Study guide: an antibody Fv against a lactonase family protein

The target is a bacterial lactonase family protein, and the stretch shown may be only one domain of it. Lactonases are enzymes that open the ring of cyclic esters called lactones.

Target sequence: MTISDADARPRAVLGYLPDGTTNLVFADAQGTSRAVVGVEPDGSTHALFSDRAGKIRTLVGVGADGVPSVSVLNENQGGGSPEAP

The site combines strands and loops. It offers nonpolar side chains (Leu17, Leu48, Ile56, Leu59, Leu73), two prolines (Pro18, Pro41), acidic residues (Asp19, Glu40) and polar ones such as Ser33 and Gln77. The binder is an antibody Fv. Its residues carry the prefix H: for the heavy chain or L: for the light chain, while residues without a prefix belong to the target. Numbers run sequentially along each chain shown.

Starting binder: VH: DVQLQESGPSLVKPSQTLSLTCSVTGDSVTRGYWSWIRKFPGNRLEYMGYVNDSGDAYYNPSLKSRISITRDTSKNQYYLDLNSVTTEDTATYYCANPSYNYWGQGTLVTVSA VL: DIVLTQSPATLSVTPGNSVSLSCRASQSVEHYLHWYQQKSHESPRLLIKFVVNLLSGIPSRFSGSGSGTDFTLSINSVETEDFGMYFCQQLNQNPITFGGGTKLEIK

Predicted structure:
Amino acid sequence: MTISDADARPRAVLGYLPDGTTNLVFADAQGTSRAVVGVEPDGSTHALFSDRAGKIRTLVGVGADGVPSVSVLNENQGGGSPEAP
Amino acid sequence: DVQLQESGPSLVKPSQTLSLTCSVTGDSVTRGYWSWIRKFPGNRLEYMGYVNDSGDAYYNPSLKSRISITRDTSKNQYYLDLNSVTTEDTATYYCANPSYNYWGQGTLVTVSA
Amino acid sequence: DIVLTQSPATLSVTPGNSVSLSCRASQSVEHYLHWYQQKSHESPRLLIKFVVNLLSGIPSRFSGSGSGTDFTLSINSVETEDFGMYFCQQLNQNPITFGGGTKLEIK
Repeated sequence: MTISDADARPRAVLGYLPDGTTNLVFADAQGTSRAVVGVEPDGSTHALFSDRAGKIRTLVGVGADGVPSVSVLNENQGGGSPEAP
Repeated sequence: DVQLQESGPSLVKPSQTLSLTCSVTGDSVTRGYWSWIRKFPGNRLEYMGYVNDSGDAYYNPSLKSRISITRDTSKNQYYLDLNSVTTEDTATYYCANPSYNYWGQGTLVTVSA
Repeated sequence: DIVLTQSPATLSVTPGNSVSLSCRASQSVEHYLHWYQQKSHESPRLLIKFVVNLLSGIPSRFSGSGSGTDFTLSINSVETEDFGMYFCQQLNQNPITFGGGTKLEIK
């Protein structure tokens, strides 16, 4: 399911990936995915928030083992470990 | 403790059907997506397909006419059948549920006259 | 099909140094890119999901970055157990495809 703006640009997409992950994706006017919420086949969950360049800046989730995580990434990080504010 | 184990022939002649079994212990084959992935000589990986939790299969279009992936929930197994093999199908075959990071140890299948 | 091109094909490094492995997609895969490691005589192991999401039990010296068509796997202070093959995988669209791999070896 796709919601488009007045210029027919996709802005919200509800669907699933080839691996069976279900997600809801919000894109900006330039087509960059900015917010994603998903459930993966192993039952883990995630929410991703990206900057205008598409770099992920916040990731929250609960793993298949039930362990929650929160990662806050600044533009100098390549991802991975959380950093205190 | 989840284990996946491939079993089947290590040598298959061209034009025959390659049949492999993945035996799963420690989790149910009805949960998640159960895949076959192969690694060719030269380290190229190919995602062949899966069977999902509803029993529906997805196949790589490059294999669609030749491939079948099925499961037997009573034996907790799933299967690969690849028809009309050629020497280009020589590879190490893995059964896997990559989302859970479950992998078999891999089985080398050689297709040779 | 989406082609993933990994470079370099082989990367030699002295343990303790840091490295970056490149994966380039033939068209945008957004953030639907995973990284796998495969050591000699072992099965592949998933390291990172969705560009940046490090799996539980994977050392924090591993990190991922990128978006769209250009992705990087970084290993800070390579350890001897890190040598082996590294593959990227896209799942933005069918068929799911892998990169050709980068071999990380001791210098």

Structures and outcomes alike are computed by a model; nothing here is measured. In each round, one or more mutations are tried on the template, the best design so far.

1. Q: The template is the starting binder. H:Tyr33→Arg in CDR-H1 is combined with H:Ser99→Gly in CDR-H3. How does the pair fare?
A: It comes out ahead in the prediction, and both mutations are carried forward. H:Tyr33 rests against Asp19, Gly20 and Pro41. H:Arg33 stays beside Asp19 and its side chain hydrogen-bonds to the backbone of Pro18, while H:Tyr50 loses its own bond there. Residue 99 makes only slight contact either way. A positive charge near Asp19 plausibly helps, but the pair is not separated here.

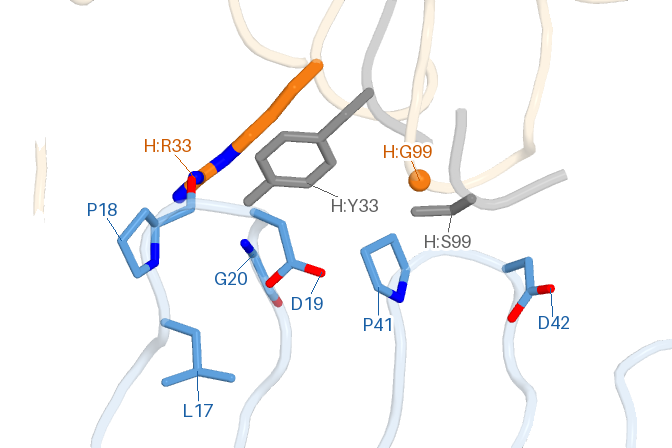
Close-up of H:Tyr33→Arg/H:Ser99→Gly near Leu17, Pro18, Asp19, Gly20, Pro41 and Asp42, with the old side chains gray, the new ones orange and the target's residues blue. In every panel, a dashed line is a polar contact in that particular model; a bond that most other predictions lack is treated as absent in the text.

2. Q: L:Glu30→Asp shortens an acidic side chain in CDR-L1 and keeps its charge. What happens?
A: The mutant scores above the template and replaces it. L:Glu30 only grazes Ser33 in the template, whereas L:Asp30 forms a hydrogen bond with it. The shorter side chain may suit this spot better, though the contacts don't show how much that bond is worth.

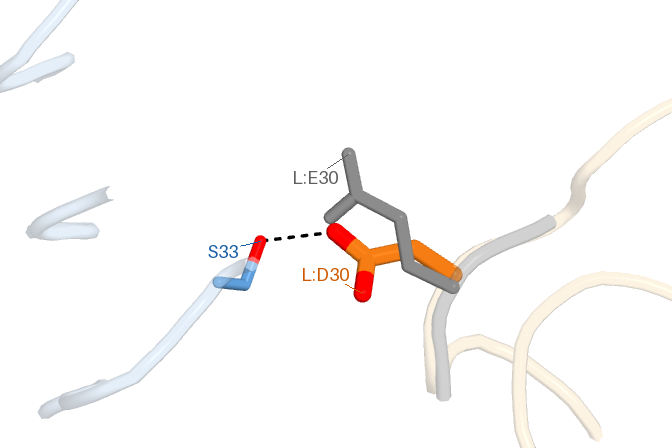
Close-up of L:Glu30→Asp beside Ser33.

3. Q: L:Phe50→Tyr adds one hydroxyl group to an aromatic ring in CDR-L2. Does the prediction notice?
A: It does: the mutant scores far below the template, which stays as it is. L:Phe50 lies against Glu40 and His46. With Tyr the model no longer places the residue confidently, so no new contacts can be read. The likely reason is that the added polar group is poorly accommodated, since the ring itself is kept.

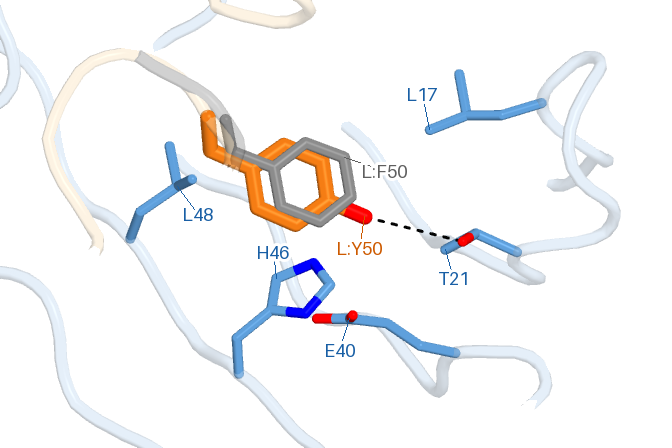
Close-up of L:Phe50→Tyr with Leu17, Thr21, Glu40, His46 and Leu48.

4. Q: L:Asn53→Lys, also in CDR-L2, swaps a neutral polar side chain for a longer, positively charged one. What is the result?
A: This mutation is predicted to bind more tightly, and it joins the template. L:Asn53 touches Leu59. L:Lys53 keeps that contact and adds a salt bridge with Glu40. Opposite charges meeting is the natural explanation.

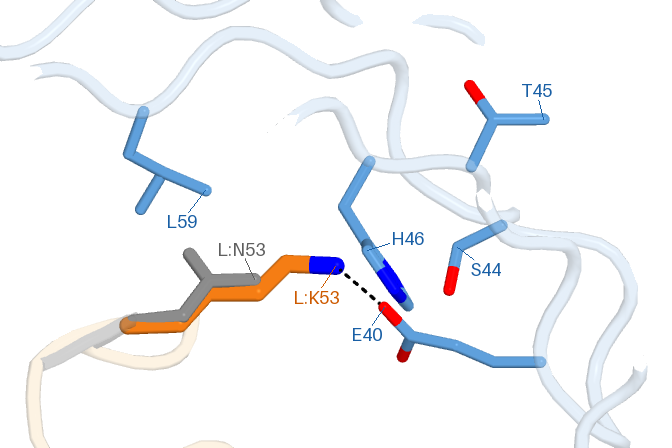
Close-up of L:Asn53→Lys with Glu40, Ser44, Thr45, His46 and Leu59.

5. Q: L:Lys49→Gly in the light-chain framework is paired with L:Leu91→Val in CDR-L3. How does the double mutant compare?
A: It falls far behind in the prediction, so neither mutation is kept. L:Lys49 holds salt bridges with Glu40 and Asp42, and L:Leu91 sits on Asp19. The model settles on no reliable placement for either replacement. Glycine cannot supply the lost charge, which probably matters, but this round alone cannot divide the blame.

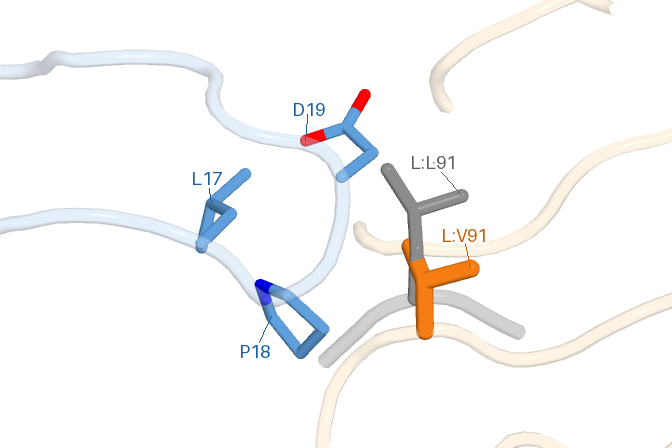
Close-up of L:Leu91→Val, the variant laid onto the earlier design's pose, with Leu17, Pro18 and Asp19.

6. Q: L:Val52→Asp puts a negative charge in place of a small nonpolar side chain in CDR-L2. What does the model make of it?
A: It is predicted to bind much more weakly, and the template is unchanged. L:Val52 nestles against Ile56, Leu73 and Gly78, a largely nonpolar patch. L:Asp52 has no dependable position in the model. A charged group is probably unwelcome among such neighbors.

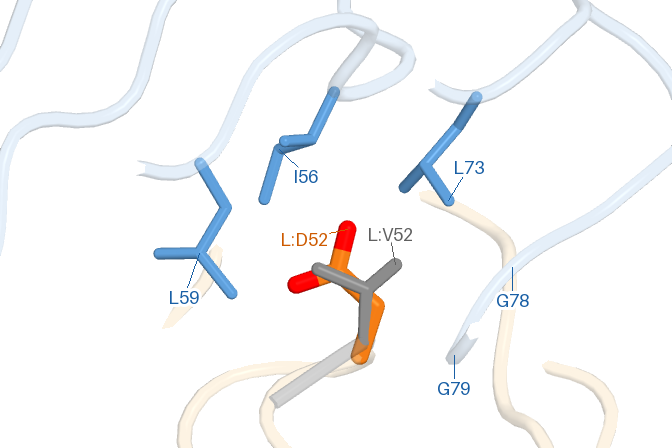
Close-up of L:Val52→Asp, the variant laid onto the earlier design's pose, with Ile56, Leu59, Leu73, Gly78 and Gly79.

7. Q: H:Arg33→Tyr restores the starting residue in CDR-H1 while H:Gly99 stays. Does the design hold its place?
A: No, it comes out behind in the prediction, and H:Arg33 remains. The arginine hydrogen-bonds to the backbone of Pro18 and lies along Asp19; the tyrosine leans on Pro41 instead. L:Leu91 picks up contact with Leu17, which evidently does not compensate. As a single change, this round supports arginine itself at position 33, plausibly for its charge and hydrogen bonding.

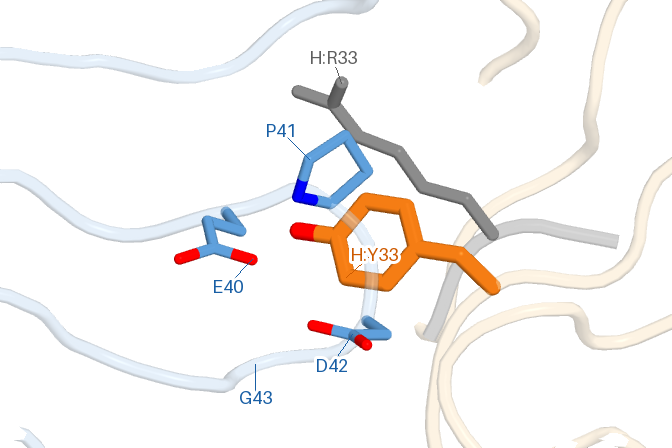
Close-up of H:Arg33→Tyr, the old binder laid onto the new pose, with Glu40, Pro41, Asp42 and Gly43.

8. Q: H:Tyr100→Phe in CDR-H3 removes a hydroxyl, and L:Asn94→Leu in CDR-L3 replaces a polar side chain with a nonpolar one. Where does the pair land?
A: Ahead of the template in the prediction, so both mutations are carried forward. H:Tyr100 touches Pro41 and Asp42, while H:Phe100 moves to Asp19. Residue L:94 stays on Pro18 throughout. Elsewhere, H:Arg33 bonds to the backbone of Leu17, H:Pro98 meets Pro41 and L:Ser65 meets Gln77. A nonpolar leucine beside proline is a sensible match, but the two mutations' shares are unknown.

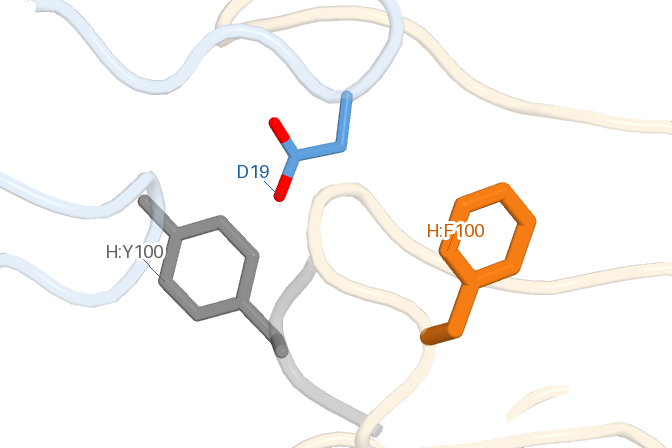
Close-up of H:Tyr100→Phe, the old binder laid onto the new pose, with Asp19.

9. Q: Three mutations arrive together: H:Gly99→Tyr in CDR-H3, L:Val52→Ile in CDR-L2 and L:Leu91→Asp in CDR-L3. What is their combined effect?
A: The triple mutant scores far below the template, and none of it is kept. H:Gly99 lightly touches Asp19 and Pro41, L:Val52 contacts Ile56, Leu73 and Gln77, and L:Leu91 sits on Asp19. None of the replacements is placed with confidence. Setting L:Asp91 near Asp19 invites repulsion between like charges, one possible cause among three.

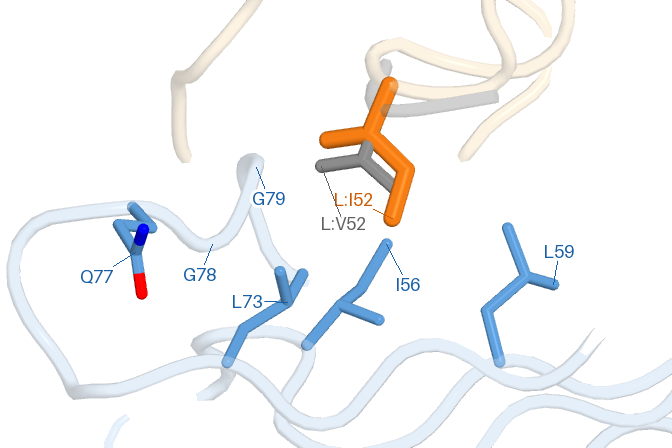
Close-up of L:Val52→Ile with Ile56, Leu59, Leu73, Gln77, Gly78 and Gly79.

10. Q: L:Asp30→His returns to CDR-L1 and trades an acid for an aromatic ring. Does the score move?
A: Hardly: the mutant is level with the template, which is retained. L:Asp30 hydrogen-bonds to Ser33, whereas L:His30 merely brushes Gly31. Losing the bond at so little predicted cost suggests it contributes little.

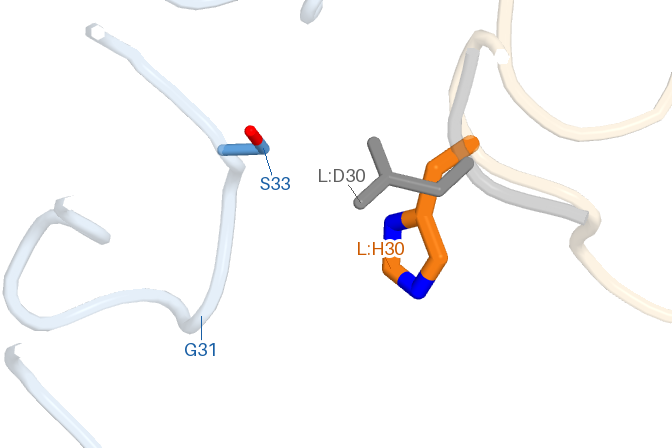
Close-up of L:Asp30→His with Gly31 and Ser33.

11. Q: L:Lys49→Ile in the framework is joined by L:Asn92→Leu in CDR-L3. How do these two nonpolar replacements do together?
A: They are predicted to bind far more weakly, and the template stands. The salt bridge from L:Lys49 to Glu40 disappears, leaving L:Ile49 in faint contact with that acid. Residue L:92 skims Pro18 before and after. Contacts from L:Ser65 and L:Gly66 to Gln77 also vanish. The lost positive charge at L:49 is the likeliest reason, although the mutations are not tested apart.

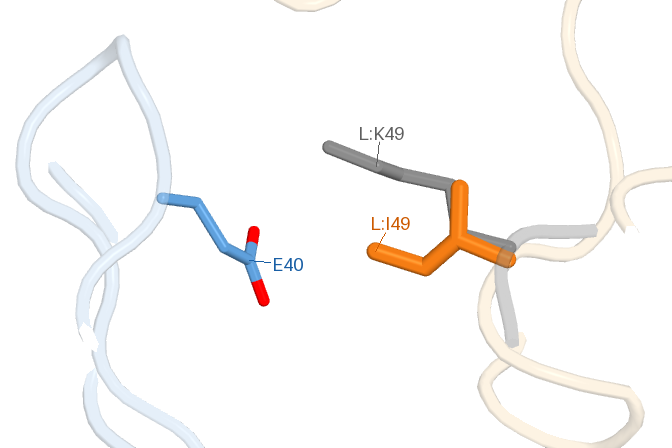
Close-up of L:Lys49→Ile beside Glu40.

12. Q: L:Asp30→Ala cuts the CDR-L1 side chain back to a methyl group. What changes?
A: Almost nothing in the prediction, where the mutant matches the template; L:Asp30 stays. The hydrogen bond to Ser33 is gone, and L:Ala30 has no lasting contact with the target. As with histidine, the bond appears to be worth little.

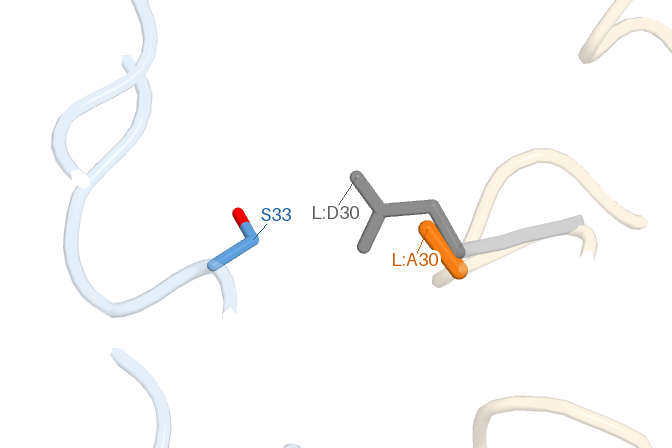
Close-up of L:Asp30→Ala beside Ser33.

13. Q: H:Pro98→Tyr/H:Gly99→Arg in CDR-H3 is combined with L:Asn92→Met in CDR-L3. What does this larger trio do?
A: It comes out far behind in the prediction, and all three mutations are dropped. H:Pro98 rests on Pro41, H:Gly99 makes light contact with Asp19 and Pro41, and L:Asn92 just meets Pro18. The model is unsure where any of the new side chains go. Added bulk may be the problem, but no single mutation can be blamed.

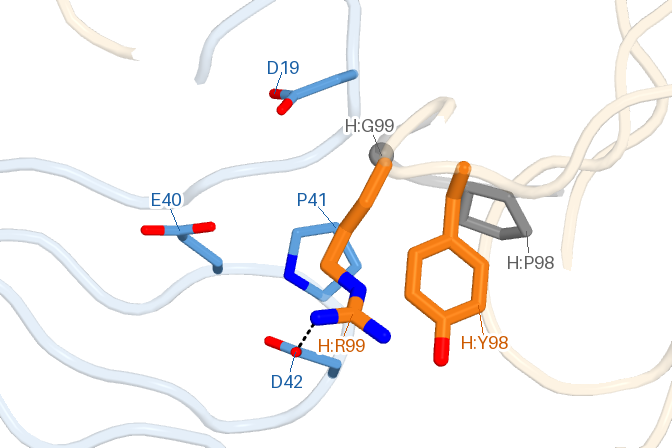
Close-up of H:Pro98→Tyr/H:Gly99→Arg with Asp19, Glu40, Pro41 and Asp42.

14. Q: H:Gly99→Lys, alone this time, brings a long positive side chain to CDR-H3 near acidic residues. Is that useful?
A: Not by this prediction: it scores far below the template, and H:Gly99 remains. H:Lys99 does form a salt bridge with Asp42, and H:Arg33 gains contacts with Tyr16, Asp19 and Gly20. Yet H:Phe100 leaves Asp19, and L:Lys53 loses its salt bridge with Glu40. The bulkier residue probably disturbs its surroundings more than its new charge pair repays.

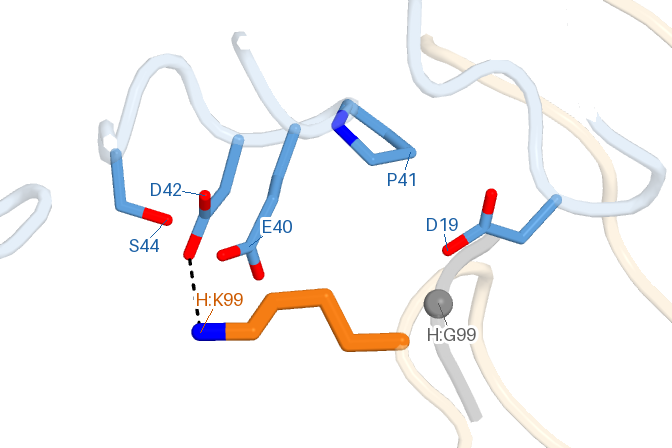
Close-up of H:Gly99→Lys with Asp19, Glu40, Pro41, Asp42 and Ser44.

15. Q: H:Asn101→Val in CDR-H3 is combined with L:Leu91→Ile and L:Ile96→Met in CDR-L3. How does the trio compare?
A: It scores above the template, and all three mutations are adopted. H:Asn101 grazes Asp42, while H:Val101 has no steady contact. L:Ile91 stays on Asp19, as L:Leu91 did. L:Met96 keeps Pro18 and adds Asp19, though H:Pro98 lets go of Pro41. The longer, flexible methionine may reach more of the surface, but the gain belongs to the trio.

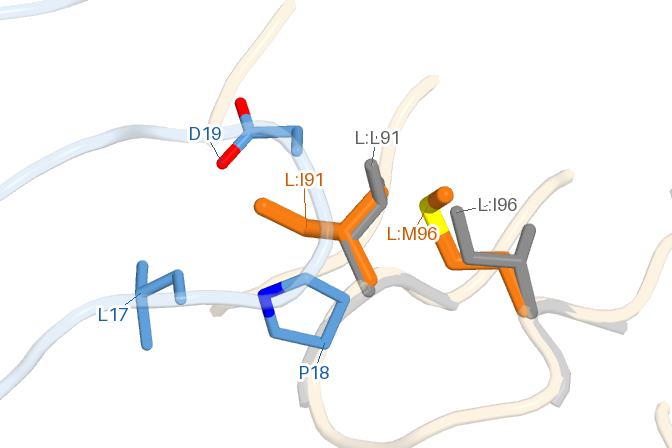
Close-up of L:Leu91→Ile/L:Ile96→Met with Leu17, Pro18 and Asp19.

The design from round 15 is the overall best, and it is predicted to bind far more tightly than the starting binder. It carries H:Tyr33→Arg/H:Ser99→Gly/H:Tyr100→Phe/H:Asn101→Val and L:Glu30→Asp/L:Asn53→Lys/L:Leu91→Ile/L:Asn94→Leu/L:Ile96→Met.

Final binder: VH: DVQLQESGPSLVKPSQTLSLTCSVTGDSVTRGRWSWIRKFPGNRLEYMGYVNDSGDAYYNPSLKSRISITRDTSKNQYYLDLNSVTTEDTATYYCANPGFVYWGQGTLVTVSA VL: DIVLTQSPATLSVTPGNSVSLSCRASQSVDHYLHWYQQKSHESPRLLIKFVVKLLSGIPSRFSGSGSGTDFTLSINSVETEDFGMYFCQQINQLPMTFGGGTKLEIK

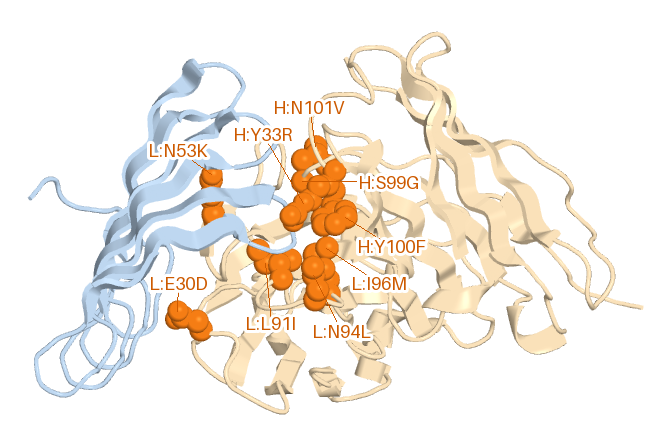
The whole final complex, with the target pale blue, the binder pale orange and the side chains that differ from the start shown as orange spheres.

What this target wants from a binder

The predictions favor positive charge facing Glu40. L:Lys53 earns its place alone, and L:Lys49 is lost only in pairs that fall far behind, so its importance is likely but not isolated. At H:33, arginine is preferred to tyrosine, and in the final model its side chain bonds to the backbone of Leu17 and Pro18.

Charge must still fit its place. At H:99, lysine fails by itself despite a new salt bridge, and tyrosine and arginine appear only in failing groups, so glycine is the safer choice. L:52 faces Ile56 and Leu73 and wants a small nonpolar side chain: aspartate fails alone, while isoleucine is tested only in a losing trio. L:50 wants phenylalanine, not tyrosine.

Around Pro18 and Asp19, nonpolar side chains at L:91, L:94 and L:96 appear in winning combinations, though their separate worth is unknown. L:30 is forgiving: aspartate, histidine and alanine score alike, and only the original glutamate trails aspartate, so its bond to Ser33 is no priority.